The target was the AbrB/MazE/SpoVT family DNA-binding domain-containing protein from Oceanobacillus.

Target sequence: MKCETITLPNKRDQLTNTGIICKLNKRMTITIPKKIRKRLSLMAGDEVAISMIAKSNELIIRKVIEDTLDNKMIINEKGAIRIPIELRRFLSLENGDLFLLNLKDHGPFISLKKLSK

Starting nanobody, numbered sequentially along the chain: EVQLVESGGGLVQAGGSLRLFCAASGFTVSKNIMAWLRQAPGKRREWVALIEPSGSTHYADSVKDRFTISRDNAKNTVSLQMNSLKPEDTAIYFCARLRINEDALWGQGTQVTVSS

All structures and effects on binding described here were computed, not measured.

## Round 1

R99E+I100V+A104S was predicted to bind far worse than the parent, the starting nanobody. In the parent, these CDR3 residues faced a target strand and the loop before it: R99 grazed target I21, I100 lay against target I21 and K23, and A104 rested on target G19. The variant could not be placed reliably. A shorter side chain at 100 and a polar one at 104 may have weakened the nonpolar fit, but the charge reversal at 99 could also have mattered.

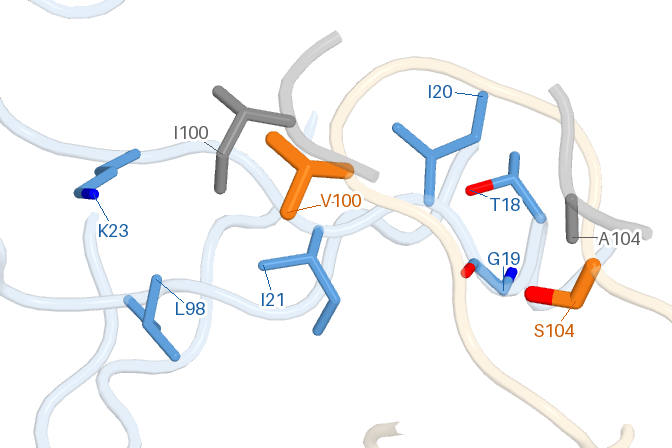
I100V and A104S near target G19, I21 and K23, with old side chains gray, new ones orange and target residues blue. Throughout, dashed lines are the polar contacts of just the one model drawn; the discussion ignores those that don't recur across predictions.

## Round 2

H58M+N101Y+D103Q came out behind in the prediction, and its binding position was uncertain. The parent's H58, in CDR2, had touched target L115 and K117 and hydrogen-bonded to the backbone of target S116. Its N101 had made a backbone-to-backbone hydrogen bond with target I21 and touched target P33, while D103 had formed a salt bridge with target K35. Methionine cannot match histidine's hydrogen bonding and glutamine has no charge, so either loss was a plausible cost.

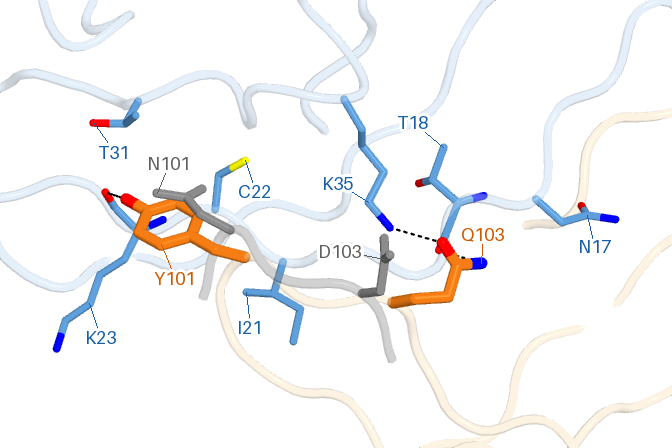
N101Y and D103Q with target I21, T31 and K35.

## Round 3

Predicted affinity decreased with M34I+L98A+N101G+A104S. Binder M34, in CDR1, had no consistent target contact, but binder L98 had covered target G19 and I21. No dependable complex emerged. Alanine at 98 removed much of a hydrophobic side chain, and glycine at 101 may have loosened the backbone that paired with target I21.

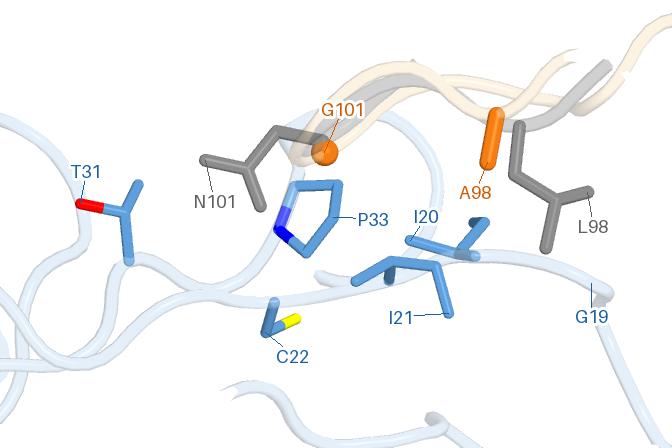
N101G and L98A beside target G19, I21 and P33.

## Round 4

N101R+A104V was predicted to diminish binding sharply, and the model found no convincing arrangement. Both replacements enlarged residues that had sat close to the target backbone, N101 at target I21 and A104 at target G19. Crowding was one possible explanation, since a long arginine and a branched valine both need more room.

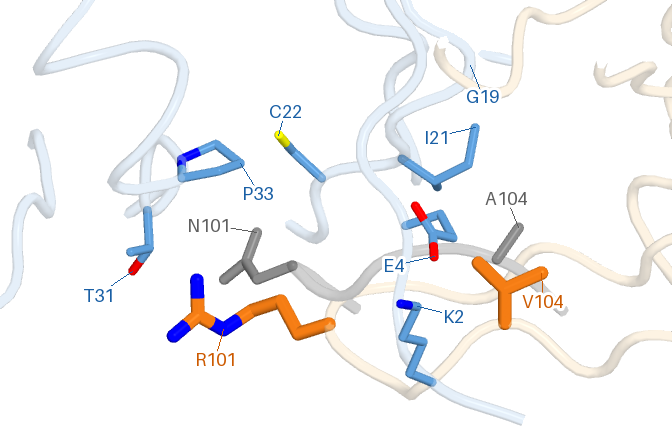
N101R and A104V with target G19, I21 and P33.

## Round 5

H58Y+E102P+D103G came out far behind in the prediction, with no trustworthy placement. Binder E102 had only brushed target G19 and I20, but proline beside glycine could have reshaped CDR3, and glycine could not keep the salt bridge to target K35. The effect of tyrosine at 58, where histidine had met the target's C-terminal tail, could not be separated from these changes.

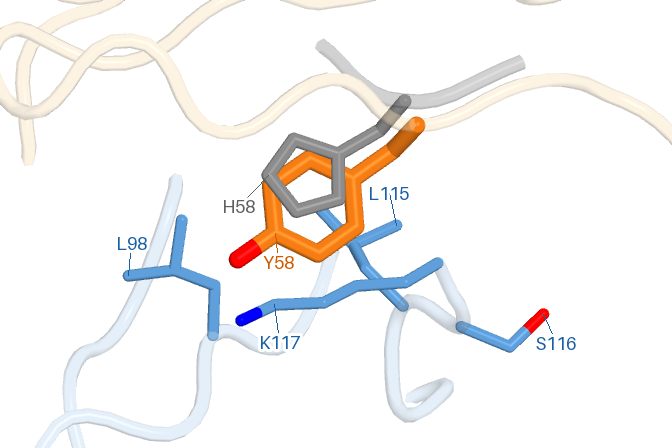
H58Y beside target L115, S116 and K117.

## Round 6

With N32S+S56G+I100V+A104S, predicted affinity decreased steeply. Neither binder N32 nor S56 had touched the target consistently, and the variant's position was again unresolved. It shared I100V+A104S with round 1, which cast suspicion on disturbing the contacts with target G19, I21 and K23, although the pair was never tested alone.

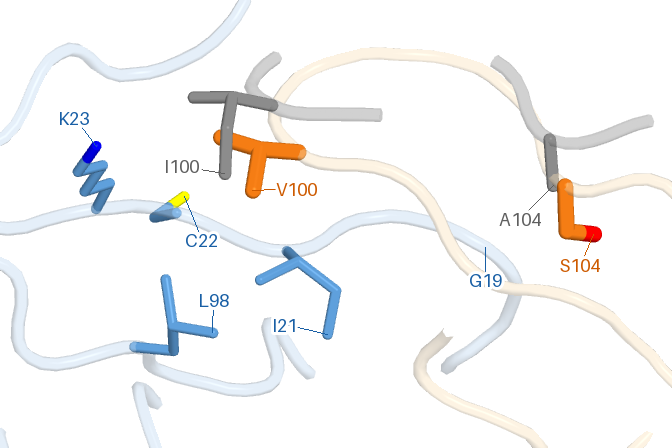
I100V and A104S with target G19, I21 and K23.

## Round 7

K31S+H58N+D103E+A104P was predicted to bind better and became the parent. Binder position 31 had no regular target contact before or after. N58 kept the contact with target L115 and the hydrogen bond to the S116 backbone, but lost target K117. E103 preserved the salt bridge to target K35, and P104 sat on target G19 as alanine had.

In the framework, binder R44 reached target D105 and R45 gained a backbone-to-backbone hydrogen bond with target N17. Binder E52 lost its packing against target L98. Proline may have steadied CDR3 while keeping a compact nonpolar contact, though no single replacement could be credited.

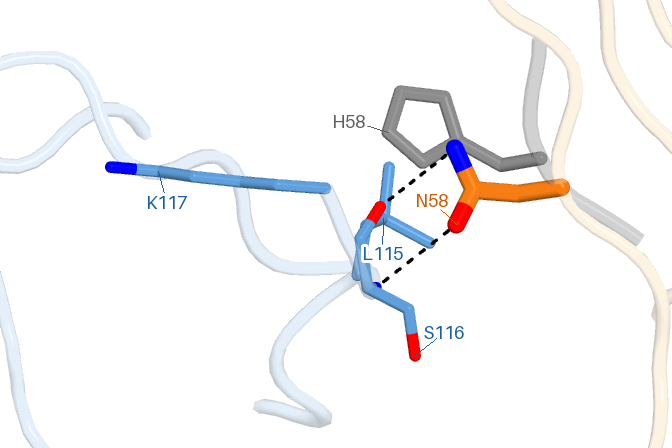
H58N next to target L115, S116 and K117.

## Round 8

Predicted affinity increased with E52L+S56G+N58Y, and all three CDR2 replacements were carried forward. Y58 gave up the hydrogen bond to target S116 but lay along target L115, S116 and K117. G56 made slight contact with target K117, and L52, like the glutamate before it, only skimmed target L98. Binder R44 lost its contact with target D105.

A broad aromatic ring may suit this tail, and leucine removed a charge near a hydrophobic target residue. Y58 and G56 had each appeared in an earlier losing variant, so those losses had not ruled them out.

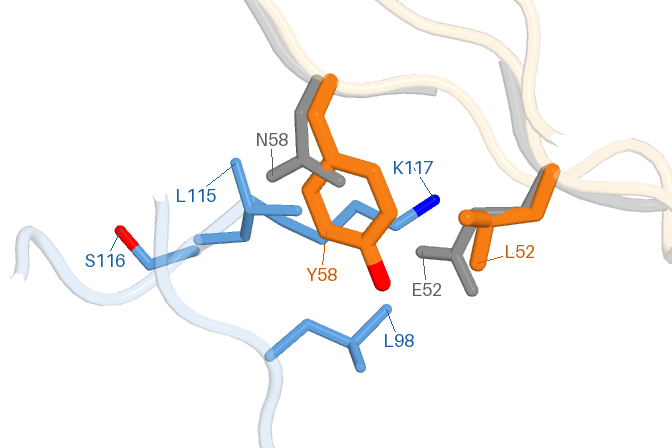
N58Y and E52L with target L98, L115, S116 and K117.

## Round 9

G56L+I100Y+E103V was predicted to bind much worse, despite several new contacts. L56 pressed against target K117, Y100 kept target I21 and K23 while reaching target L98, and binder L52 and Y58 also met target L98. However, V103 only grazed target I20 and K35, whereas the parent's E103 had rested against K35. Framework W106 also came away from target G19. The added packing apparently did not compensate, perhaps because the acidic partner for the lysine was gone.

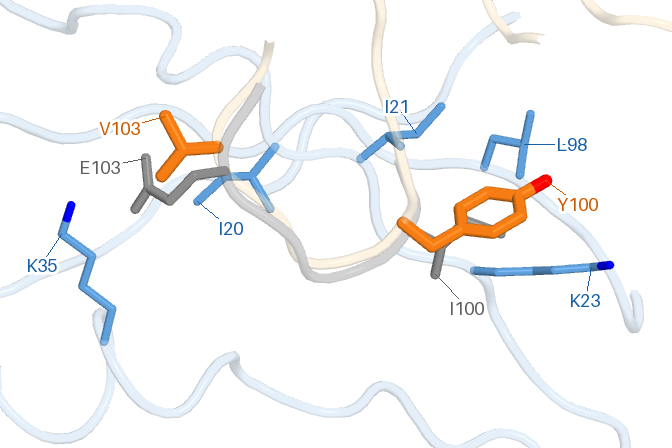
I100Y and E103V among target I20, I21, K23, K35 and L98.

## Round 10

Y58Q+L98I+P104L came out well behind in the prediction and yielded no reliable complex. It removed the ring lying along target L115 to K117 and reshaped two binder residues covering target G19. Isoleucine branches nearer the backbone than leucine, and leucine at 104 lacks proline's rigidity, so hydrophobicity alone may not be enough there.

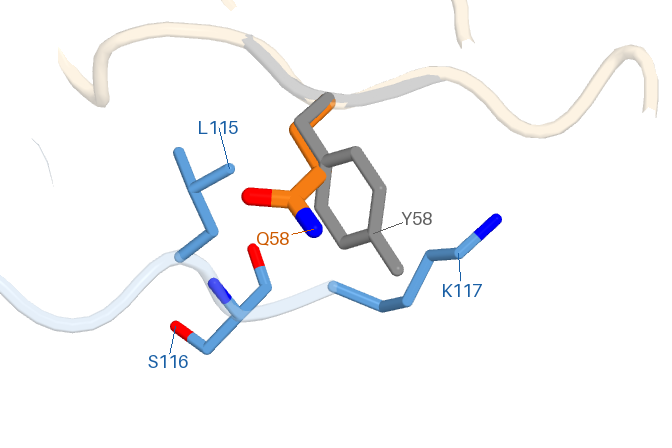
Y58Q with target L115, S116 and K117, the variant overlaid on the parent's pose.

## Round 11

Y58L+N101F+E102V+P104N was predicted to diminish binding greatly. The nanobody adopted a different orientation. L58 left the target's tail for target C3, E4 and I21. F101 traded the backbone bond with target I21 for contact with target K11, which V102 also brushed. N104 left target G19 and hydrogen-bonded to the backbone of target S116. Changing CDR2 and CDR3 together seemed to have undone the original fit.

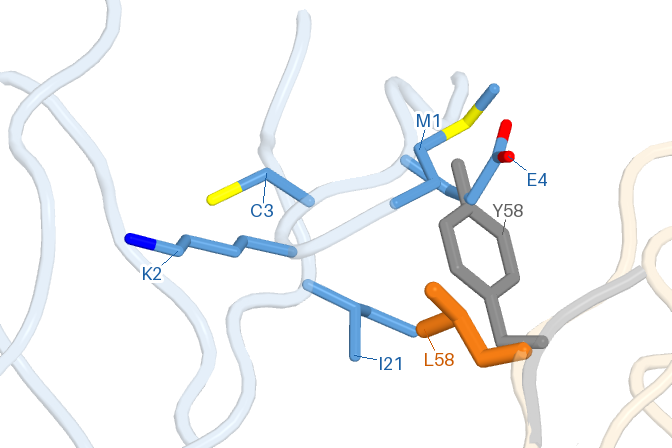
Y58L near target C3, E4 and I21, with the old binder overlaid on the new pose.

## Round 12

E102R+E103D was predicted to boost binding, and this variant became the parent. Returning to aspartate at 103 restored a salt bridge with target K35, which glutamate had merely touched in the parent. R102 stayed at the fringe of target G19 and I20, as E102 had. The shorter acid may have positioned its charge better in this loop, although the charge reversal at 102 could also have contributed.

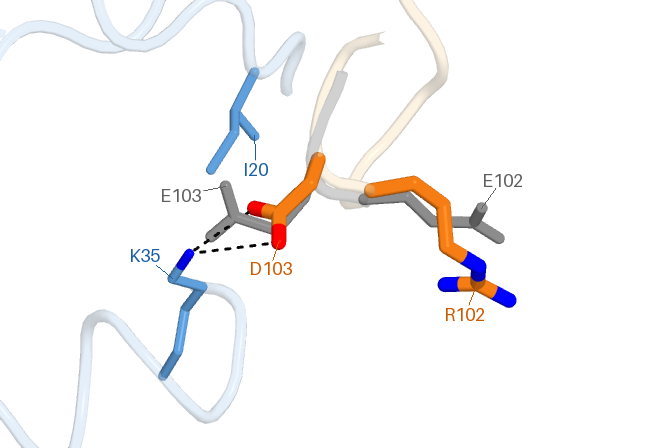
E103D and E102R with target I20 and K35.

## Round 13

Predicted affinity decreased heavily with D103Y+P104I, and no credible binding position was found. Tyrosine could not form aspartate's salt bridge with target K35, and isoleucine replaced the constrained proline over target G19 with a bulkier residue. Losing both the charge pair and the loop's restraint plausibly accounted for the result.

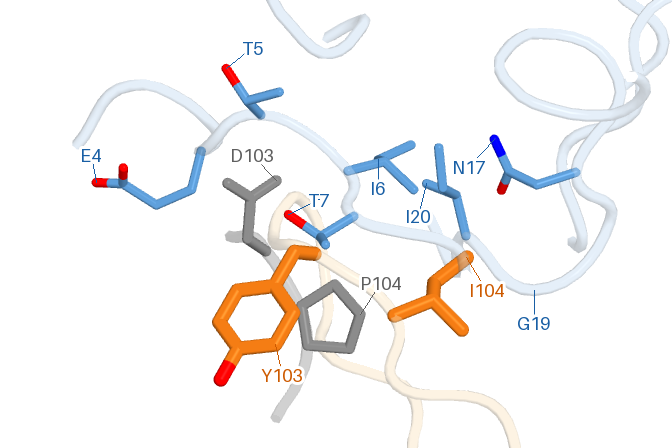
P104I and D103Y with target N17, G19 and I20.

## Round 14

L52D+Y58W+R102H came out far behind in the prediction. W58 still covered target L115 to K117, and H102 still skimmed target G19 and I20, but D52 lost leucine's light contact with target L98. Further losses appeared elsewhere: binder L50 left target L115, and R45 lost its contact with target T16 and a hydrogen bond to the N17 backbone. The larger ring or the new charge may have shifted the nanobody.

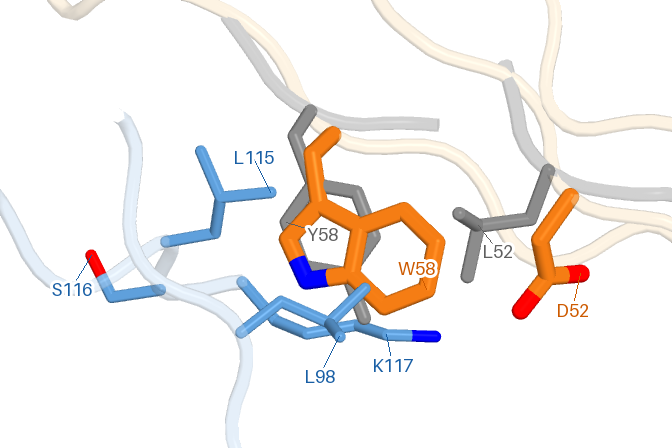
Y58W and L52D beside target L98, L115, S116 and K117.

## Round 15

L50I+R99Y+I100N+D103E was predicted to bind far worse. Yet I50 touched target L100 as well as L115, Y99 gained a backbone-to-backbone hydrogen bond with target I21, and E103 kept the salt bridge to target K35. Binder L52 also met target L98, and N101 hydrogen-bonded to the backbone of target T31. N100 exchanged isoleucine's packing against target I21 and K23 for a hydrogen bond to the K23 backbone. That lost hydrophobic cover was a candidate cause, but the contacts did not clearly explain so large a drop.

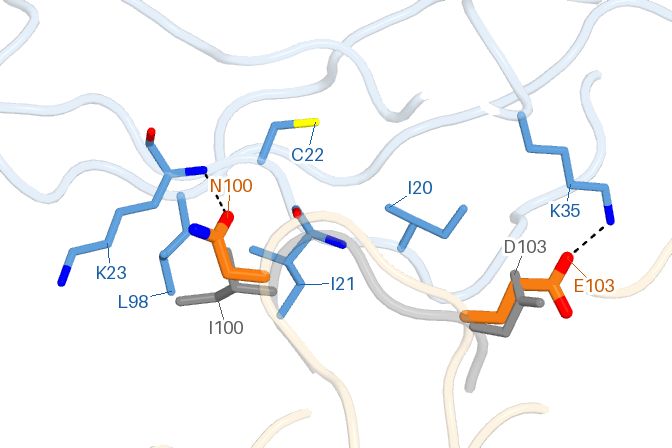
I100N and D103E with target I21, K23 and K35.

## Round 16

Y58F+N101D was predicted to diminish binding. F58 retained tyrosine's contacts with target L115, S116 and K117. D101 kept the backbone bond with target I21 but lost the contact with target P33. That loss, the new charge or the missing tyrosine hydroxyl could each have contributed.

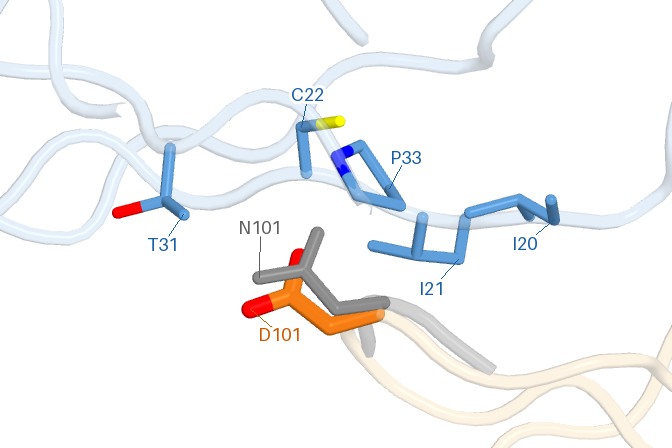
N101D near target I21, T31 and P33.

## The resulting design

The best design came from round 12 and carried K31S+E52L+S56G+H58Y+E102R+A104P relative to the start. It was predicted to bind far better than the starting nanobody, with a confidently modelled interface.

Final sequence: EVQLVESGGGLVQAGGSLRLFCAASGFTVSSNIMAWLRQAPGKRREWVALILPSGGTYYADSVKDRFTISRDNAKNTVSLQMNSLKPEDTAIYFCARLRINRDPLWGQGTQVTVSS

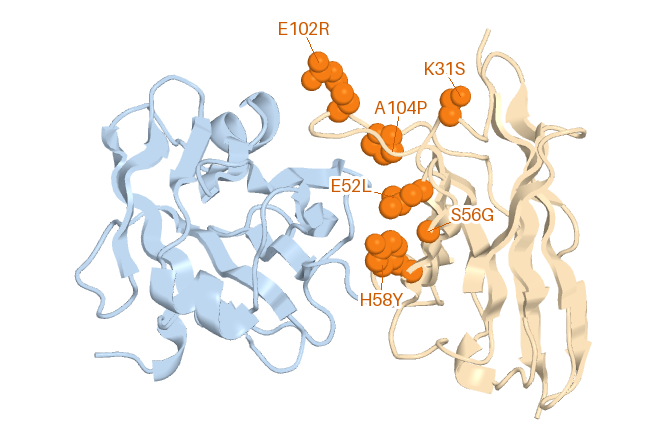
The whole final complex, with the target pale blue, the binder pale orange and side chains that differ from the start as orange spheres.

## What this target wants

Along target G19 to K23, the predictions favored compact nonpolar side chains from CDR3: L98, I100 and P104, supported by framework W106. They also favored N101, whose backbone paired with target I21, and an acid at 103 for target K35, with aspartate in the best design.

At the target's tail, they favored tyrosine at binder 58, with W47 and L50 against target L115 and W47 also on target L100. The binder's T57 backbone and K64 added hydrogen bonds to target K117. The framework held another patch: binder L37, R44 and R45 engaged the target's Q14 to N17 loop, and R44 formed a salt bridge with target D105 in the final model. These three residues were never varied.

The predictions argued against replacing binder I100 or N101, removing the charge at 103, or putting serine, asparagine or a branched side chain at 104. Every such variant fell behind, though always with other replacements present, so these are patterns rather than isolated effects. Extra contacts were not enough to raise predicted affinity when they came with changes to this CDR3 core.